# Tuning a minibinder against a poly(hydroxyalkanoate) granule-associated protein

A lone tryptophan offers its broad ring to the binder in a largely helical site on our target, the poly(hydroxyalkanoate) granule-associated protein from Hyphomicrobiales. All structures and binding effects described here are computed rather than measured.

Target sequence: MAARFTKLQNAIGKGLKDMAVKAAIEQIDYWDEQLKGVEVSGTKGIVTDLHSLKAKLQASEPDGEAVKKLLDDLGAKTARLAGRVDDEKLGATLKDVGEGLEKSA

Starting binder, 75 residues: SNKILADFTILLQSLISLKSIMNTIEEIEEAEEKAEEDEEAEEEIEELAEELEEVMEKFEENQEEADRIKAAAAQ

The predicted pose of the binder on its target:
């Protein structure tokens, strides 16, 4: 009984991952362009990491370890950039989200 | 500049969810290798599947917010 649903749940889980990957790629295309106009030190490194992330996600069989490492790096770079943002609330939010991306499991 | 960075945090939250989805899928795959001979591993898979549903809901909420931001910026 449960073993049959386990195989179905696994197929659904893989489909959900594929949907999330496609959605992330589409969002990266939008934000890549928007971020090029931001003149905060470190933004170019974030754009470069987004380019690399998109390329890894577009692979026919994405390398999960390489993707997670890029996400970690992106999180760390975002947290560093947060200290250069004049708005205290925005800086705190960027730091929290960047650290969350870097350290989440 | 600040508006763009504030809106960018929504993408970052979606990426947090993506990372969590990937990690949960790996845990499910590991548990599946055990489940062919162990009914307790099947219960673990069900718990992970519930966790995956919660993470996916969060991801979808963040993507909907990102889409609203893009639509407002286009006006």
């Amino acid at each position: 009984m449960a073993a049959r649903f386990t195989k179905l749940q696994n197929a659904i889980g893989k489909g959900l991952k594929d949907m999330a990957v496609k959605a992330a790629i589409e969002q990266i295309d939008y934000w890549d362009e928007q971020l090029k106009g931001v003149e905060v030190s470190g933004t170019k490194g974030i754009v470069t990491d987004l380019h690399s992330l998109k390329a890894k996600l577009q692979a026919s069989e994405p390398d999960g370890e390489a993707v997670k490492k890029l996400l970690d790096d992106l999180g760390a770079k975002t947290a560093r950039l947060a200290g250069r943002v004049d708005d205290e609330k925005l800086g705190a939010t960027l730091k929290d989200v960047g650290e969350g991306l870097e350290k989440s499991a | 500049s600040n508006k763009i960075l504030a809106d960018f945090t929504i993408l970052l939250q979606s990426l947090i969810s993506l990372k969590s989805i990937m990690n949960t899928i790996e845990e499910i795959e590991e548990a599946e290798e055990k489940a062919e001979e162990d009914e307790e591993a099947e219960e673990e898979i069900e718990e992970l599947a519930e966790e995956l549903e919660e993470v996916m809901e969060k991801f979808e909420e963040n993507q909907e917010e990102a889409d609203r931001i893009k639509a407002a910026a286009a006006q």

The binder's first helix runs along a mostly hydrophobic surface, with its Asp7, Phe8 and Leu11 against target Trp31. Its second helix crosses target Leu16, Ala20, Gln27 and Tyr30. Every mutation is made in the binder, and each variant is compared with its parent, the best design so far.

Variant 1. Ile21→Asp replaces a side chain resting on target Lys17, and Ala66→Arg one that grazes target Gln27. Predicted binding drops sharply, and the parent is kept. The complex cannot be modelled with confidence, so contacts offer no explanation. Either new charge might be costly to bury.

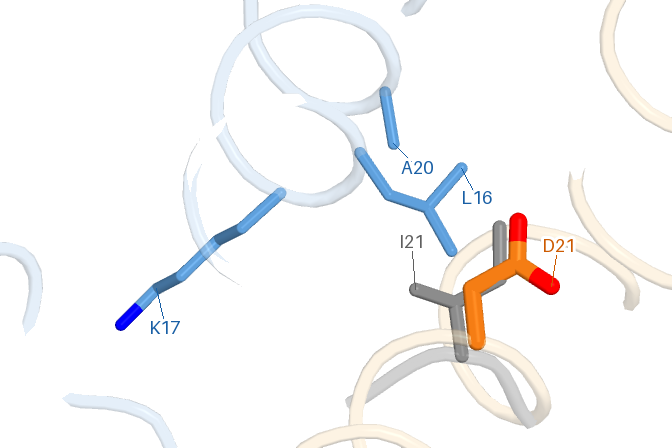
Ile21→Asp beside target Leu16, Lys17 and Ala20, with the old side chain gray, the new one orange and target residues blue. Here and below, any dashes link polar atoms that lie close in one sampled model; the text follows the consensus of the predictions, so the two can differ.

Variant 2. Leu12→Ile alters the contact with target Leu74, Thr78 and Val97, while Phe59→Ile removes a ring from target Ala20 and Ala23. Relative to the parent, which stays, predicted association is about the same. Binder Ile12 meets target Val97 and Leu101, and binder Ile59 keeps target Ala20. Both positions seem to tolerate another hydrophobic shape.

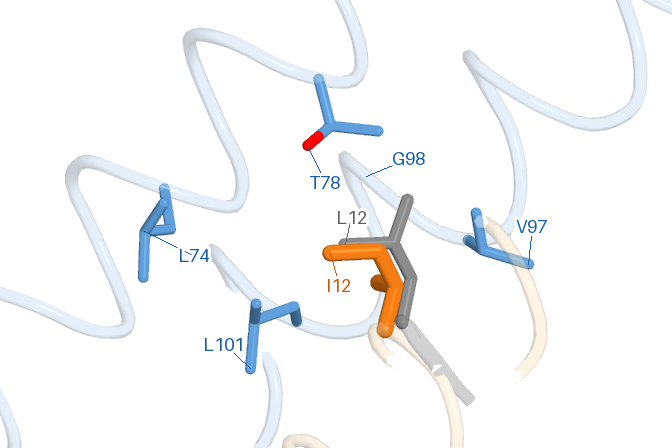
Leu12→Ile among target Leu74, Thr78, Val97 and Leu101.

Variant 3. Ala6→Leu enlarges a residue just reaching target Leu90, and Glu26→Asn replaces the salt-bridge partner of target Lys68. If both are applied, binding is expected to stay flat, so neither is kept. Binder Leu6 settles against target Leu90, while binder Asn26 finds no lasting partner. The effects may cancel, or both may be small.

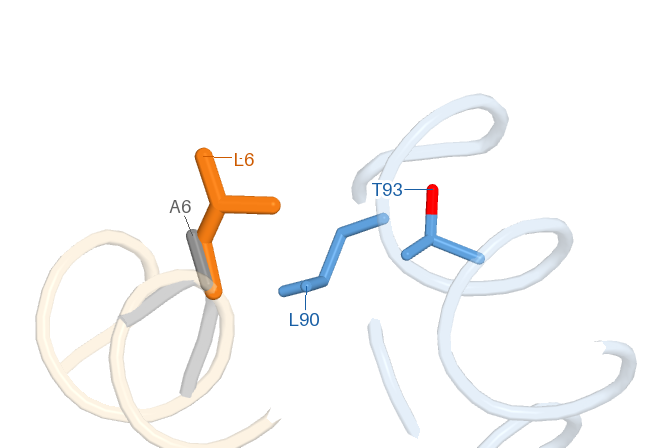
Ala6→Leu near target Leu90 and Thr93.

Variant 4. Ala6→Leu, again at the edge of target Leu90, comes with Ile45→Leu, where the isoleucine brushes target Gln9. With these in place, the binder is predicted to bind about as well, and the parent stands. The leucines lie against target Leu90 and Thr6 respectively, suggesting that this peripheral packing adds little.

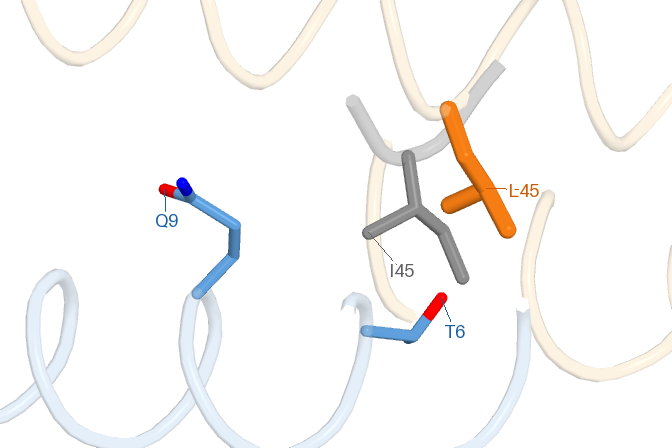
Ile45→Leu near target Thr6 and Gln9.

Variant 5. Lys19→Leu replaces a lysine that touches target Leu71 and Ser104, pairs with target Asp72 and hydrogen-bonds to the backbone of target Leu101, Glu102 and Ser104. Phe59→Leu replaces the ring over target Ala20 and Ala23. Predicted recognition of the target is poorer, and both are dropped. Binder Leu19 still packs but cannot make the polar bonds, and binder Leu59 keeps only target Ala20. Since isoleucine appears tolerated at position 59, the lysine is the likelier loss.

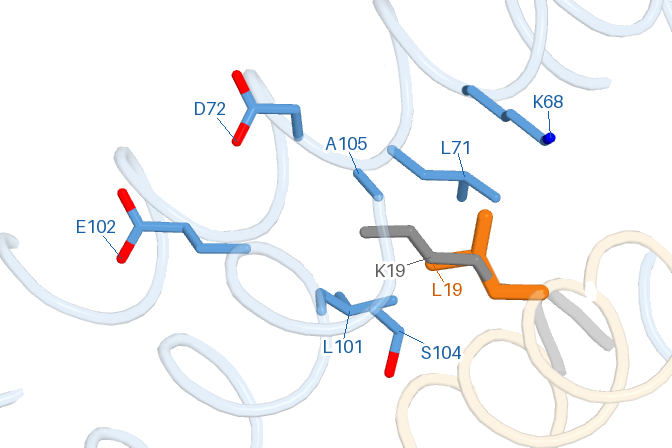
Lys19→Leu amid target Leu71, Asp72, Leu101, Glu102 and Ser104.

Variant 6. Glu36→Asp shortens a loop residue with no persistent target contact. The model predicts a stronger interface, and this becomes the parent. Binder Asp36 has no stable partner either, and hydrogen bonds to target Asn10 and Gln27 disappear elsewhere, so contacts do not explain the gain. Aspartate, common in turns, may suit the link between the helices.

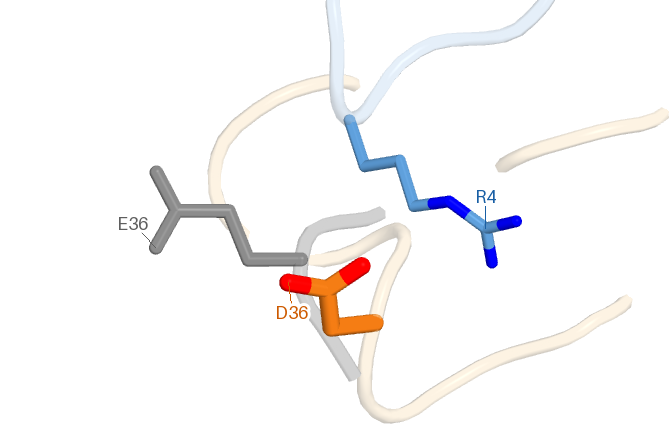
Glu36→Asp with target Arg4, the old binder overlaid on the new pose.

Variant 7. Ser14→Gly removes a side chain lacking a regular partner, and Lys19→Phe replaces the lysine linking target Asp72 to the target's C-terminal backbone. Predicted binding goes down, and the parent stays. Binder Phe19 lies against target Val67, Lys68, Leu71 and Ser104, while binder Gly14 remains unengaged. As with leucine, packing probably cannot replace the polar bonds, though glycine may also loosen the helix.

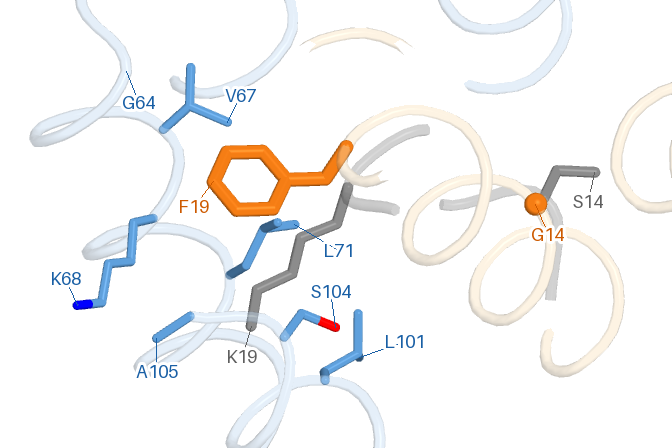
Lys19→Phe and Ser14→Gly with target Val67, Lys68, Leu71 and Ser104.

Variant 8. Ile45→Val and Ala66→Phe change residues that only skim target Gln9 and Gln27, respectively. Relative to the parent, the pair strengthens the predicted association, and both are carried forward. Binder Val45 remains marginal, but binder Phe66 spreads across target Glu26, Gln27, Tyr30 and Trp31. Filling space beside the target's aromatic rings is the likely benefit, although this pairing does not isolate it.

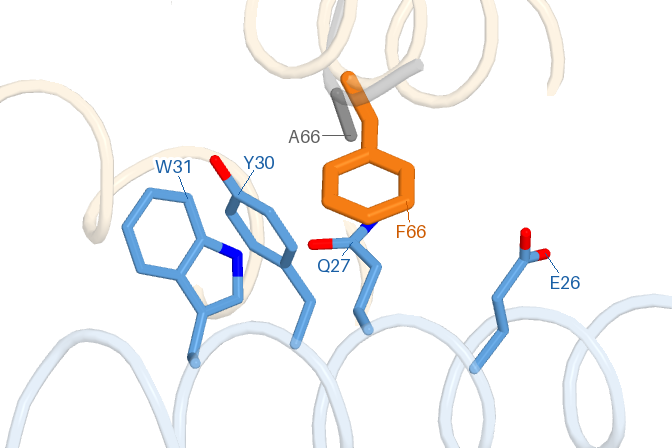
Ala66→Phe beside target Glu26, Gln27, Tyr30 and Trp31.

Variant 9. Ile21→Val trims the side chain on target Lys17. Glu26→His replaces a charge paired with target Lys68 but also close to target Glu65. If both are applied, binding is expected to hold level, so the parent remains. Binder Val21 hardly reaches target Lys17, and binder His26 makes no stable contact. Losing the attraction may be offset by losing the repulsion.

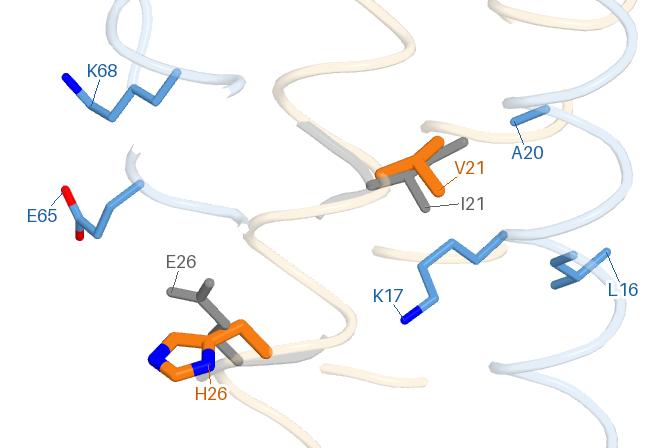
Ile21→Val and Glu26→His with target Lys17, Glu65 and Lys68.

Variant 10. Gln63→Asn shortens a residue lightly touching target Ala23, Glu26 and Gln27, and Phe66→Asn removes the ring from target Glu26, Gln27, Tyr30 and Trp31. With these in place, the binder is predicted to bind far worse, and neither is kept. Binder Asn63 stays peripheral, while binder Asn66 touches target Gln27 and hydrogen-bonds to target Trp31. That bond apparently cannot repay the lost ring surface.

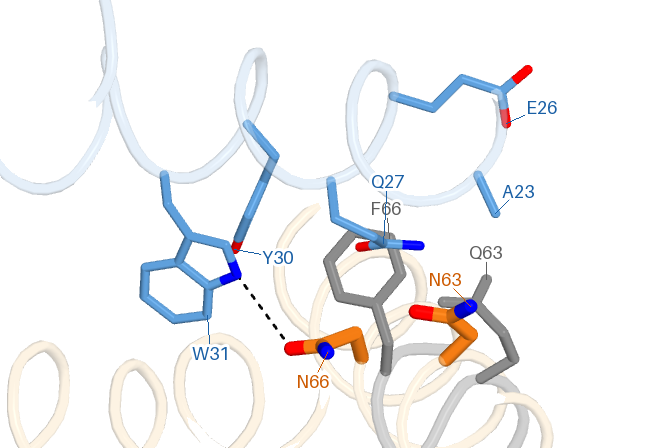
Phe66→Asn and Gln63→Asn with target Ala23, Gln27, Tyr30 and Trp31.

Variant 11. Phe66→Val alone replaces the same ring on the patch around target Tyr30 and Trp31. Predicted recognition is far poorer, so phenylalanine stays. Binder Val66 reaches only target Gln27, and binder Ile10 and Ile69 lose their contacts with target Trp31. This isolates position 66 and suggests that hydrophobicity is insufficient without a large, flat side chain.

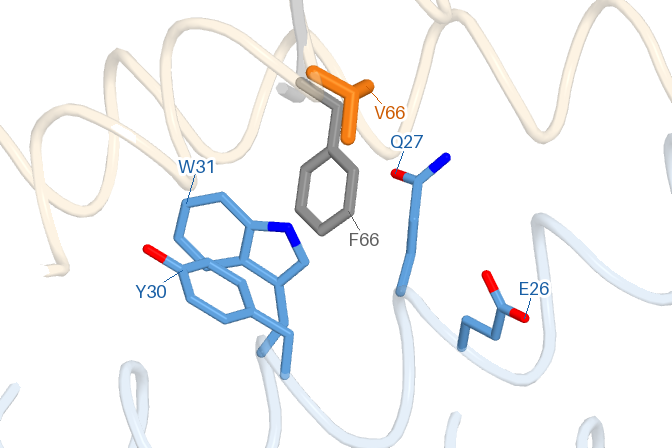
Phe66→Val beside target Glu26, Gln27, Tyr30 and Trp31.

Variant 12. Glu32→Met changes a residue lying on target Thr6, and Phe59→Met one now covering target Met19, Ala20 and Ala23. The model predicts a similarly strong interface, and the parent is retained. Binder Met32 meets target Phe5, Leu8 and Gln9, while binder Met59 keeps only target Ala20. A gain at one position could mask a loss at the other.

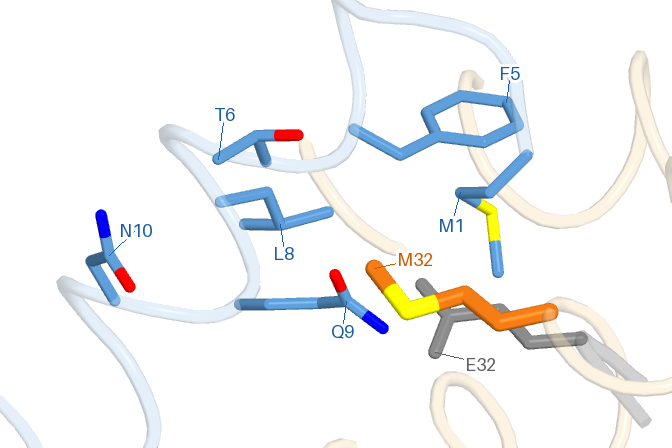
Glu32→Met near target Phe5, Thr6, Leu8 and Gln9.

Variant 13. Ile10→Leu alters a contact with target Trp31, and Met22→Ile replaces a side chain spanning target Lys17, Gly64, Val67 and Lys68. Predicted binding stays put, as does the parent. Binder Leu10 merely grazes target Gln27, and binder Ile22 retains only target Lys68. The lost contacts seem dispensable, so even touching the tryptophan does not guarantee importance.

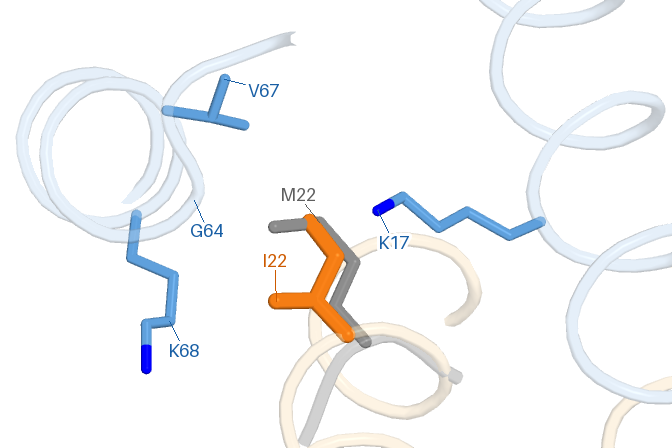
Met22→Ile among target Lys17, Gly64, Val67 and Lys68.

Variant 14. Glu32→Leu replaces the glutamate on target Thr6, while Phe59→Met again takes the ring off target Met19, Ala20 and Ala23. Relative to the parent, predicted association is essentially unaltered, and neither is adopted. Binder Leu32 touches target Met1, Phe5 and Gln9, and binder Met59 touches target Ala20. As in variant 12, packing may simply be redistributed.

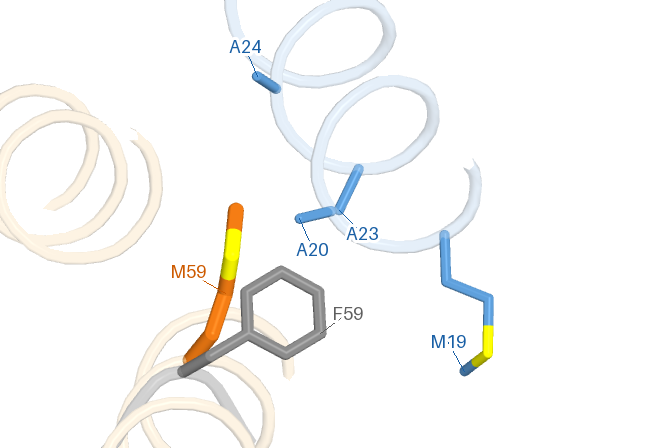
Phe59→Met beside target Met19, Ala20, Ala23 and Ala24.

Variant 15. Glu50→Lys reverses a charge on the second helix that has no consistent target partner. If it is applied, binding is expected to stay flat, so the parent continues. The lysine finds no partner either, which probably explains the indifference.

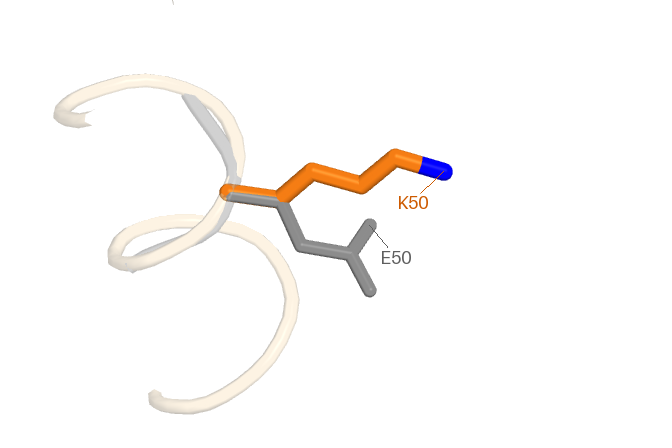
Glu50→Lys, with no target residue near enough to draw.

Variant 16. Glu32→Leu, at the contact with target Thr6, now accompanies Met56→Glu, where methionine rests on target Leu16. With both in place, the binder is predicted to bind better and becomes the parent. Binder Leu32 only brushes target Phe5, and binder Glu56 still lies on target Leu16. Elsewhere, binder Glu42 and Val45 gain contacts with target Met1 and Phe5, respectively. The target's N-terminal region may sit more favorably, but the mutated residues' own contacts explain little, and neither mutation earns sole credit.

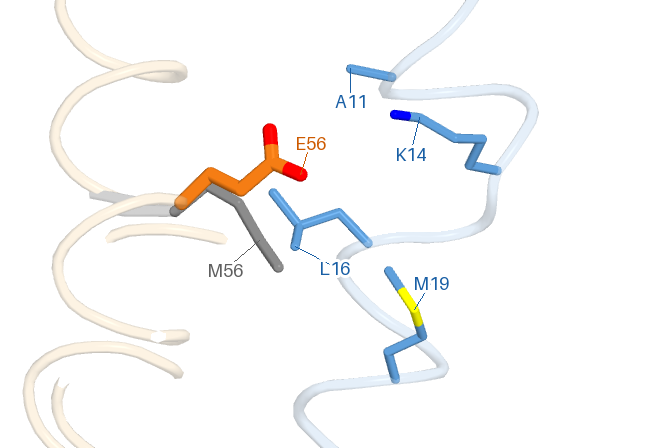
Met56→Glu near target Ala11, Lys14, Leu16 and Met19.

Variant 17. Asn2→Lys replaces a residue that hydrogen-bonds to target Asp86 and touches target Leu90. Predicted recognition is about the same, and the parent is kept. Binder Lys2 still meets target Leu90 and forms a salt bridge with target Asp87, probably an even trade of polar contacts at the rim.

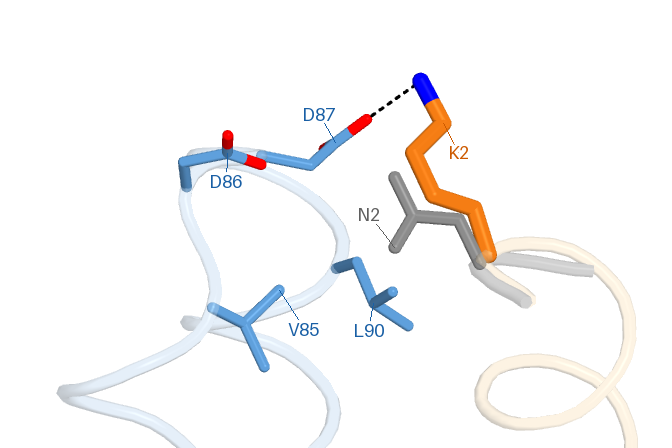
Asn2→Lys near target Asp86, Asp87 and Leu90.

The best design overall is variant 16, carrying Glu32→Leu, Glu36→Asp, Ile45→Val, Met56→Glu and Ala66→Phe. It is predicted to bind far better than the start, with a confidently modelled interface.

Final binder: SNKILADFTILLQSLISLKSIMNTIEEIEEALEKADEDEEAEEEVEELAEELEEVEEKFEENQEEFDRIKAAAAQ

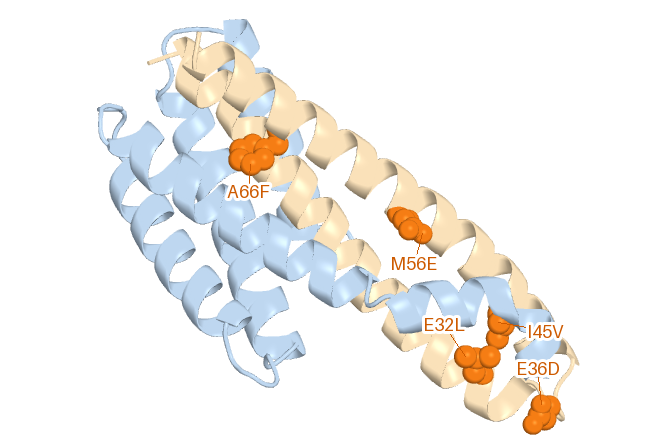
The whole final complex, with the target pale blue, the binder pale orange and side chains that differ from the start as orange spheres.

Against this target, the predictions favor a broad ring at binder position 66, beside target Gln27 and Tyr30, and lysine at binder position 19, joining target Asp72 to the target's C-terminal backbone. The phenylalanine has the cleaner evidence, since the lysine is never mutated alone. Binder Phe8, Leu11, Leu15 and Ile16 form a hydrophobic core in the models, though they go untested. Binder positions 12, 22 and 59 appear to accept other hydrophobic side chains. The predictions also favor binder Asp36 in the loop and binder Leu32 together with Glu56, for less clear reasons. They argue against small side chains at binder position 66, hydrophobic replacements at 19, and Asp21 combined with Arg66 in the binder.